# Reading an antibody interface on a PTS EIIB domain

The binder covers a surface made of the target's C-terminal helix and acidic tail, the end of an earlier helix with its following loop, and the N-terminus. The target is a PTS EIIB type-2 domain-containing protein from Aeromicrobium, possibly just one domain of it, and the binder is an antibody Fv.

Target: MNEKLLVVCGTGMGSSMILKMMVDQVVGAQKLPFDVSSDLASGARSSGADVIVAGLDLAPTLTNVPATVIGIKNILDKAEIASALEEYLASKSDGED

Starting design: VH: QVQLQQSGAELVKPGASVKLSCKASGYTFTDDPIYWVKQRPGQGLEWIGEIYPDKGDTNFNEKFKSKATLTVDKSSSTAYMQLSSLTSEDSAVYYCTRGYPMKYWGQGTLVTVSA VL: DIQMTQSPASLSVSVGETVTITCRASENIIKSLAWYQQKQGKSPQLLVYAASKLKDGVPSRFSGSGSGTQYSLKINSLQSEDFGSYYCQHSAELPYTFGGGTKLEIK

Co-folded model of the target and the binder:
Amino acid sequence: MNEKLLVVCGTGMGSSMILKMMVDQVVGAQKLPFDVSSDLASGARSSGADVIVAGLDLAPTLTNVPATVIGIKNILDKAEIASALEEYLASKSDGED
Amino acid sequence: QVQLQQSGAELVKPGASVKLSCKASGYTFTDDPIYWVKQRPGQGLEWIGEIYPDKGDTNFNEKFKSKATLTVDKSSSTAYMQLSSLTSEDSAVYYCTRGYPMKYWGQGTLVTVSA
Amino acid sequence: DIQMTQSPASLSVSVGETVTITCRASENIIKSLAWYQQKQGKSPQLLVYAASKLKDGVPSRFSGSGSGTQYSLKINSLQSEDFGSYYCQHSAELPYTFGGGTKLEIK
């Protein structure tokens, strides 16, 4: 069952579109088990997401959400994005030991 | 805890087929894909493919796409791999795995193809 | 397919020595690289994921590093239980190919 991943967009729609595109590319190329969508921060709490991905300017502001929040420093860095998503997936299985 | 219990060793003739099983326990079977890996004696590891148990979707290493068929039985939390048209090149230990990236491994099933 | 070239193929070392095993990918794998240990007659076991992150319970004498196409596994102060075979694997795209393995033997 794929994890529900929400990319949270800021007021600058351009950078939010870029982050969504980069996440899609990483998830698609690696076949990571995520269903990816995007929304504004105002929609994050009601989204039903398991994990939220946002830039460092927005991630700290997402404090009352029922999801794991991942901050991305360089939204053009596929290695950073991949490592963060892989760490999330690894941590999900750690409670099964 | 999480366990993947694989079926026992198989001795089969060239040209036959074999169906290997991997029974999962200790987690929700439909949460993660099951991966399959081949290891020939004294050699390295090859990724064969994966199956998503909730919908039965599969992805394969192209090398194995015509060799292996992956299925699941959700009611028994069991994954299966059928290997067809067996040759000596198919003699190997076969593992099932799950978790990211391949955290939990079955004990392996030895398949020996012998005339 | 992304090819993984692992070296050395085998290595004879003594307990207490430091060992480095390398993997080179034929193209950038964006740190999507895992290391596995396989002891004789056993299934492989995950040591490292995402190039440098240790699986819980793995001793801190193990460390992974690298980026782009070059990756390494380092074992400081080798212990008797560390002998066996080591494999890298990328997950940057399908298929998830493995390196050829490194057999670590007692000298």

All structures and outcomes here are computed, and none is measured. Binder residues carry H: for the heavy chain or L: for the light chain, numbered sequentially along each, while target residues have no prefix. Each mutant is compared with the parent, the best design so far.

## 1. Position L:30

The mutation is I to Y at position L:30 in CDR-L1, where isoleucine lies against K78, A79 and A82 on the C-terminal helix. Predicted affinity decreases sharply. The mutant has no reliable bound structure, so its contacts cannot be read. An aromatic ring may be too bulky for this spot.

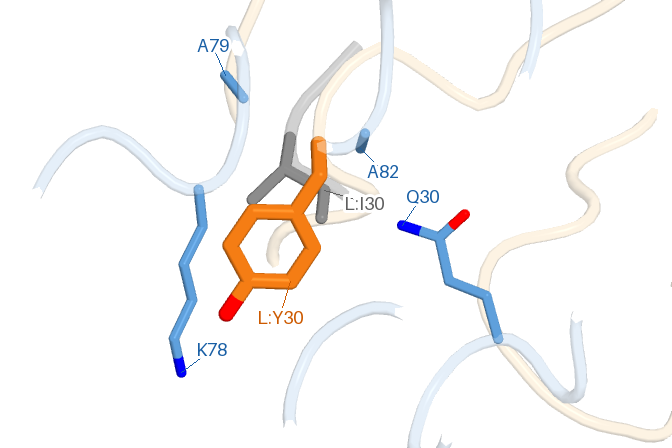
I to Y at L:30 near Q30, K78, A79 and A82, with the old side chain gray, the new one orange and target residues blue. Each close-up shows one of several predicted models, with close polar atoms joined by dashes; a bond that most other predictions lack is treated as absent in the text.

## 2. Positions H:52 and L:31

This mutant combines Y to F at position H:52 with K to A at position L:31. The CDR-H2 tyrosine touches P33 and hydrogen-bonds to the K31 backbone, while the CDR-L1 lysine only grazes S83 and E86. The pair comes out ahead in the prediction and becomes the parent.

H:F52 stays against P33 without the hydrogen bond, L:A31 makes no lasting contact, and the L:S91 backbone loses its bond to Q30. These losses do not explain the gain, and neither mutation can be credited alone.

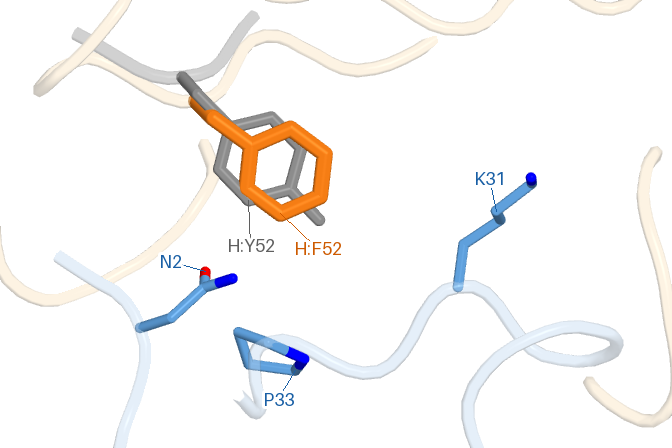
Y to F at H:52, shown with N2, K31 and P33.

## 3. Position H:33

In CDR-H1, P to Y at position H:33 replaces a proline resting on the target's P33. Predicted binding is about the same, and the parent stays. The tyrosine keeps that contact and hydrogen-bonds to the K31 backbone, while H:F52 now reaches M1 and N2. Extra contacts need not bring a net gain.

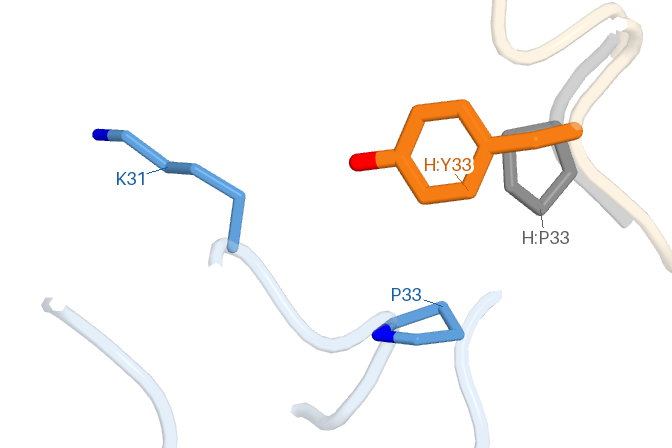
P to Y at H:33 beside K31 and P33.

## 4. Positions H:103 and L:30

Here K to A at position H:103 accompanies I to G at position L:30. The CDR-H3 lysine touches and hydrogen-bonds to S93 and forms a salt bridge with D94; the isoleucine contacts K78 and A79. Predicted binding is much weaker, with no dependable placement on the target. Losing the charge pair, the hydrophobic contact or both could be responsible.

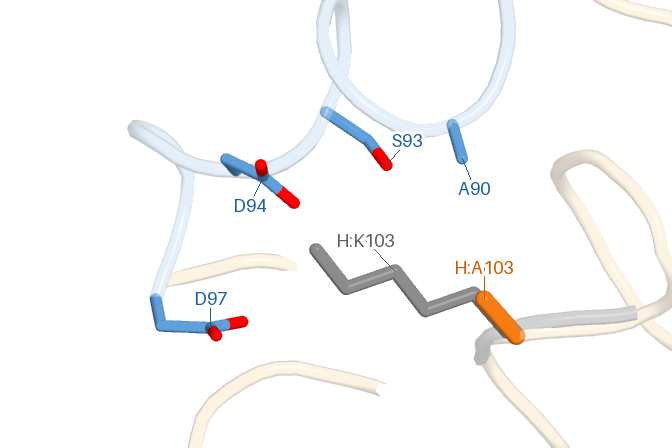
K to A at H:103, overlaid on the parent's pose, with A90, S93, D94 and D97.

## 5. Positions H:100 and L:92

The mutations are Y to L at position H:100 in CDR-H3 and A to Q at position L:92 in CDR-L3. The tyrosine sits against L32 and L89, and the alanine brushes A29 and Q30. The combination is computed to be highly unfavorable. Its bound arrangement is too uncertain to interpret, and the two effects cannot be separated.

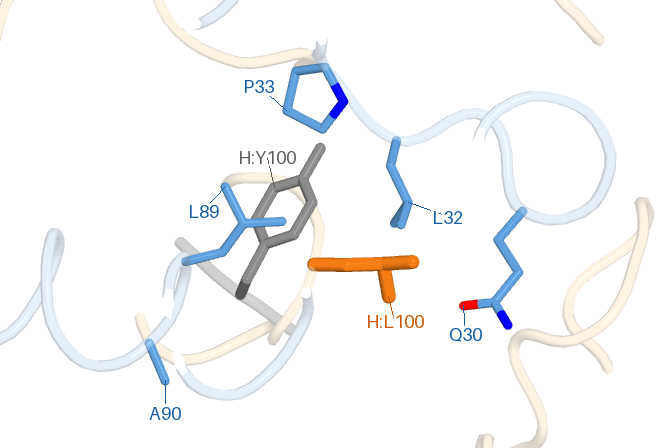
Y to L at H:100 among Q30, L32, P33, L89 and A90.

## 6. Position H:52

F to Q at position H:52 exchanges the ring lying on P33 for a flexible amide. Predicted affinity increases greatly, making this the new parent. Glutamine only lightly touches M1, N2 and P33, and the L:S91 backbone regains its bond to Q30. A slimmer polar side chain may suit this edge better than either ring, though the contacts hardly account for so large a gain.

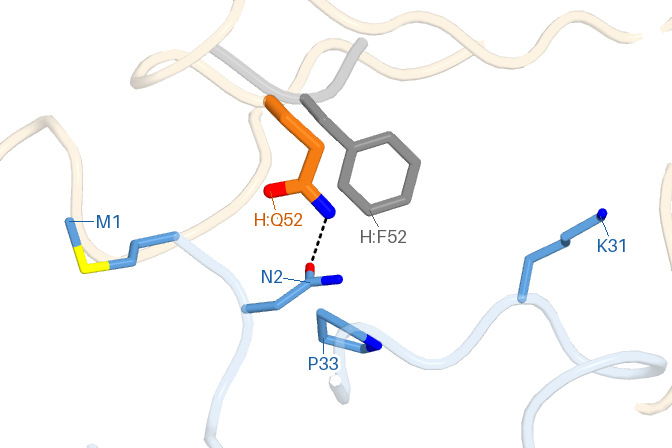
F to Q at H:52, with M1, N2, K31 and P33.

## 7. Position L:30

I to D at position L:30 puts a charge where isoleucine meets K78, A79 and A82. The mutant comes out far behind in the prediction.

Aspartate still touches K78 and A79 but loses A82. The H:Y100 backbone gains a bond to S93, while the H:R98 salt bridge to E96 and the hydrogen bonds from H:K103 to S93 and L:S91 to Q30 disappear. Taken with the tyrosine and glycine mutants, this suggests that the alanine patch prefers a medium-sized hydrophobic partner.

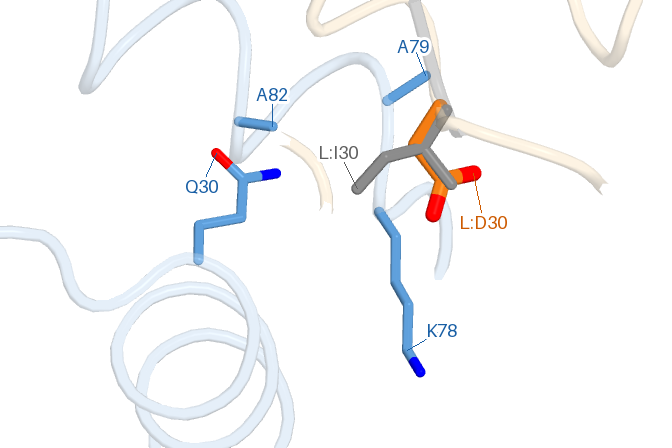
I to D at L:30 near Q30, K78, A79 and A82.

## 8. Positions H:98 and L:50

R to S at position H:98 is paired with A to N at position L:50. The CDR-H3 arginine forms a salt bridge with E96, and the CDR-L2 alanine just reaches S83 and E86. Predicted affinity decreases steeply, and no trustworthy complex emerges. Serine cannot replace the charge, and asparagine may crowd the helix, but neither explanation is tested alone.

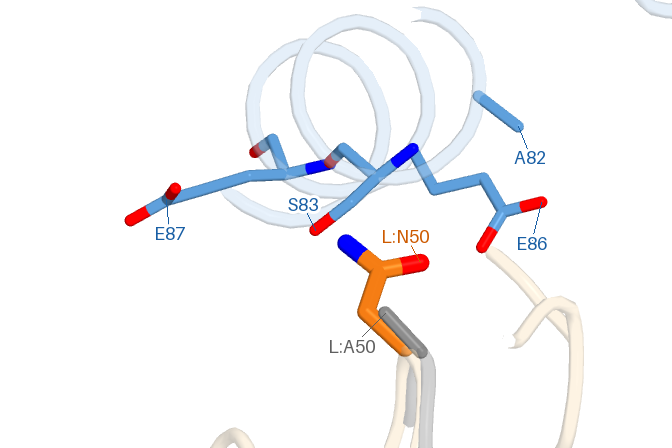
A to N at L:50, overlaid on the parent's pose, with A82, S83, E86 and E87.

## 9. Position H:100

The mutation is Y to N at position H:100. In this parent, tyrosine contacts L32, E86, L89 and A90 and hydrogen-bonds to E86. The prediction is essentially unchanged, so the parent is kept.

Asparagine touches P33 and L89. New contacts join H:N59 to K31, H:P101 to A90 and L:A50 to E86, while H:K103 no longer lies against S93 and L:S91 loses its bond to Q30. These shifts may cancel; the ring appears replaceable.

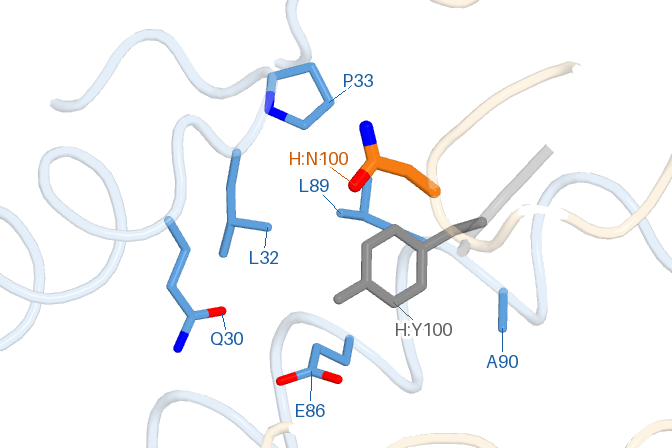
Y to N at H:100 among Q30, L32, P33, E86, L89 and A90.

## 10. Position L:93

E to I at position L:93 changes a CDR-L3 residue that scarcely meets A29. Predicted binding is far weaker. Isoleucine touches A29 just as lightly, yet hydrogen bonds from H:Y100 to E86 and H:K103 to S93 vanish. The local contact offers no explanation, so the effect may be indirect, perhaps through loop shape.

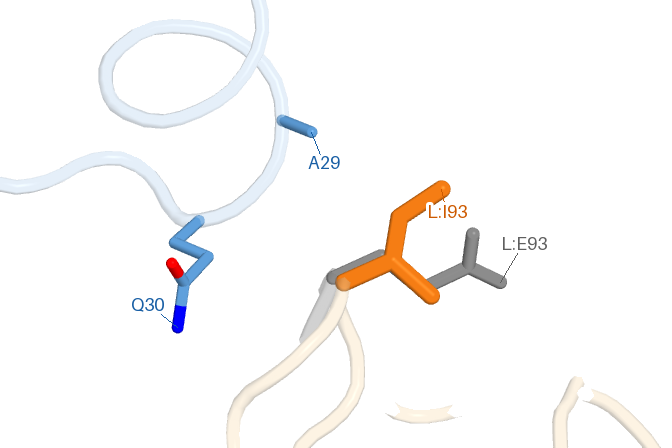
E to I at L:93 beside A29 and Q30.

## 11. Position H:104

At the end of CDR-H3, Y to L at position H:104 replaces a tyrosine hydrogen-bonded to D97. The change is computed to be unfavorable. Leucine finds no stable contact, and H:K103 trades its packing against S93 for a bond to the A90 backbone. A shorter side chain with no hydroxyl probably cannot hold the acidic tail.

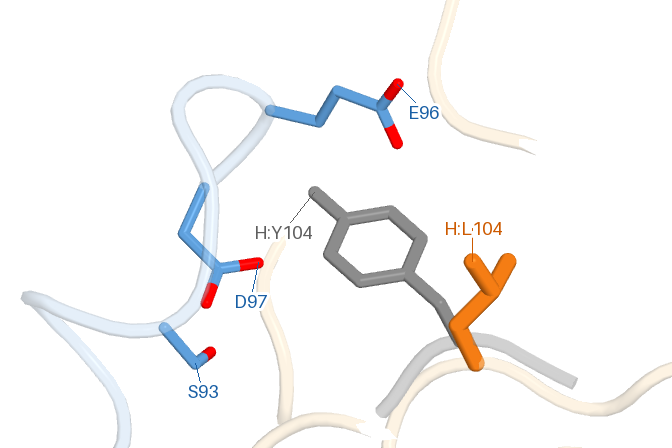
Y to L at H:104, with S93, E96 and D97.

## 12. Position H:104

Y to D at position H:104 substitutes an acid for the same partner of D97. Predicted affinity decreases. Aspartate also fails to engage the target, and hydrogen bonds are lost from H:D31 to M1, H:Y100 to E86 and H:K103 to S93. Both replacements lack tyrosine's reach and hydrogen-bond donor, which is the likely shared cause.

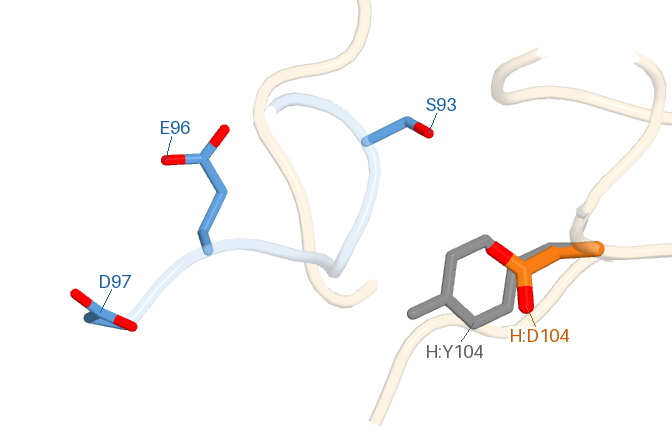
Y to D at H:104, with S93, E96 and D97.

## 13. Position L:49

Y to I at position L:49 alters a framework residue lying across E87 and A90. The mutant comes out behind in the prediction. Isoleucine reaches only E87, and H:K103 loses packing and a hydrogen bond at S93 while gaining a bond to the A90 backbone. The broad ring probably spans the helix better.

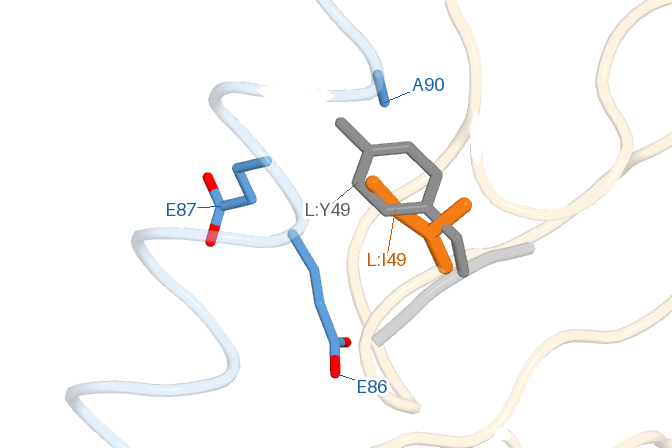
Y to I at L:49 against E86, E87 and A90.

## 14. Position L:96

In CDR-L3, Y to R at position L:96 replaces a hydrogen-bond partner of the Q30 backbone. Predicted binding is stronger, and the mutation is carried forward.

Arginine preserves that bond. H:N59 now touches K31, H:P101 touches A90, and H:K103 bonds to the A90 backbone, while H:Y100 stops packing against L89 and H:K103 against S93. A positively charged donor may suit a backbone carbonyl at a helix end, though the wider rearrangement could also contribute.

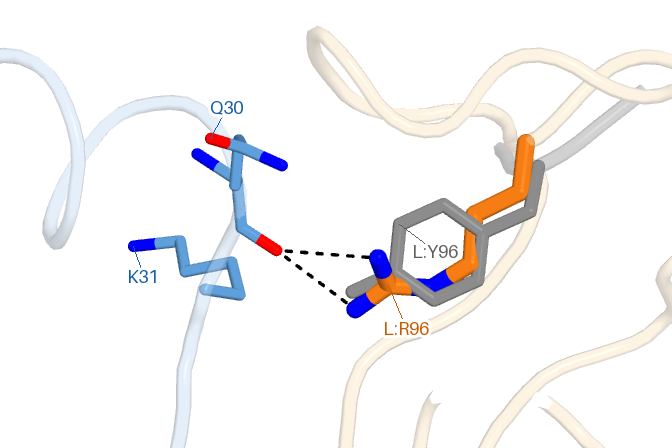
Y to R at L:96 beside Q30 and K31.

## 15. Position L:92

A to R at position L:92 enlarges a residue in faint contact with A29 and Q30. Predicted affinity holds about level, and the parent remains. Arginine ends up near the similarly charged K78, H:Y100 regains L89, and H:N59 leaves K31. The position apparently has room for a long side chain, though this one finds no useful partner.

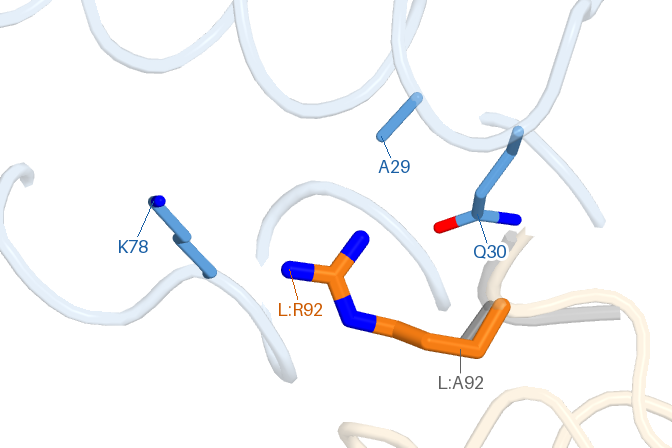
A to R at L:92 near A29, Q30 and K78.

## 16. Position L:94

L to Q at position L:94 changes the CDR-L3 leucine resting on K31. Predicted binding is weaker. Glutamine still touches K31, but H:N59 loses that residue, H:Y104 stops packing against S93, and L:S91 loses its bond to Q30. Leucine may better match the hydrocarbon stem of the lysine.

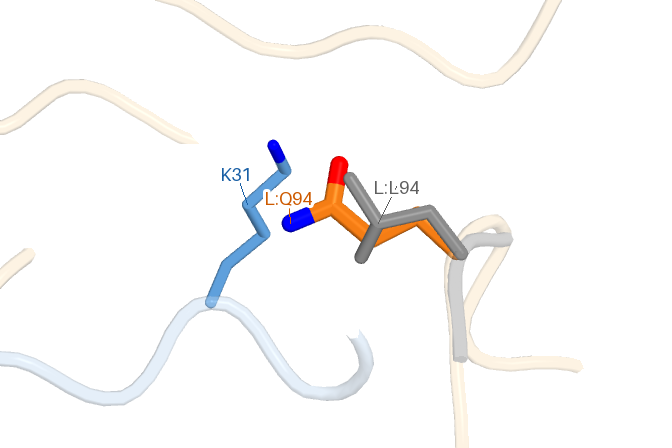
L to Q at L:94 against K31.

## What the target wants

The best design is mutant 14, which carries Y to Q at position H:52, K to A at position L:31 and Y to R at position L:96. Its predicted binding is much stronger than the starting design's, and its interface is modelled with confidence.

Final design: VH: QVQLQQSGAELVKPGASVKLSCKASGYTFTDDPIYWVKQRPGQGLEWIGEIQPDKGDTNFNEKFKSKATLTVDKSSSTAYMQLSSLTSEDSAVYYCTRGYPMKYWGQGTLVTVSA VL: DIQMTQSPASLSVSVGETVTITCRASENIIASLAWYQQKQGKSPQLLVYAASKLKDGVPSRFSGSGSGTQYSLKINSLQSEDFGSYYCQHSAELPRTFGGGTKLEIK

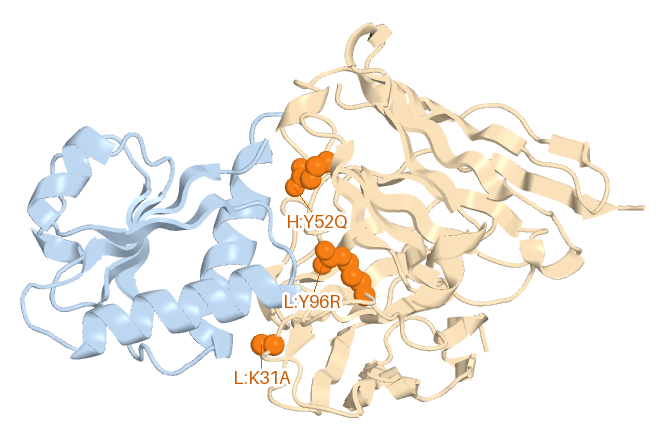
The final complex, with the target pale blue, the binder pale orange and side chains that differ from the start as orange spheres.

Along the C-terminal helix, the predictions favor a medium-sized hydrophobic residue at L:30 for K78, A79 and A82, and a broad ring at L:49 over E87 and A90. At the acidic tail they favor tyrosine at H:104 for D97. H:R98 and H:K103 pair with E96 and D94 and look worth keeping, although each was changed only alongside another mutation.

Around Q30 and K31, the predictions favor arginine at L:96 as a backbone hydrogen-bond donor and leucine at L:94. Glutamine is preferred at H:52, where it bonds to N2 in the final model. H:33, H:100 and L:92 each tolerate a substitution without gain.

The changes to avoid, on this computed evidence, are bulk or negative charge at L:30, short side chains at H:104, isoleucine at L:49, glutamine at L:94, and isoleucine in place of L:E93, despite how little that residue touches the target.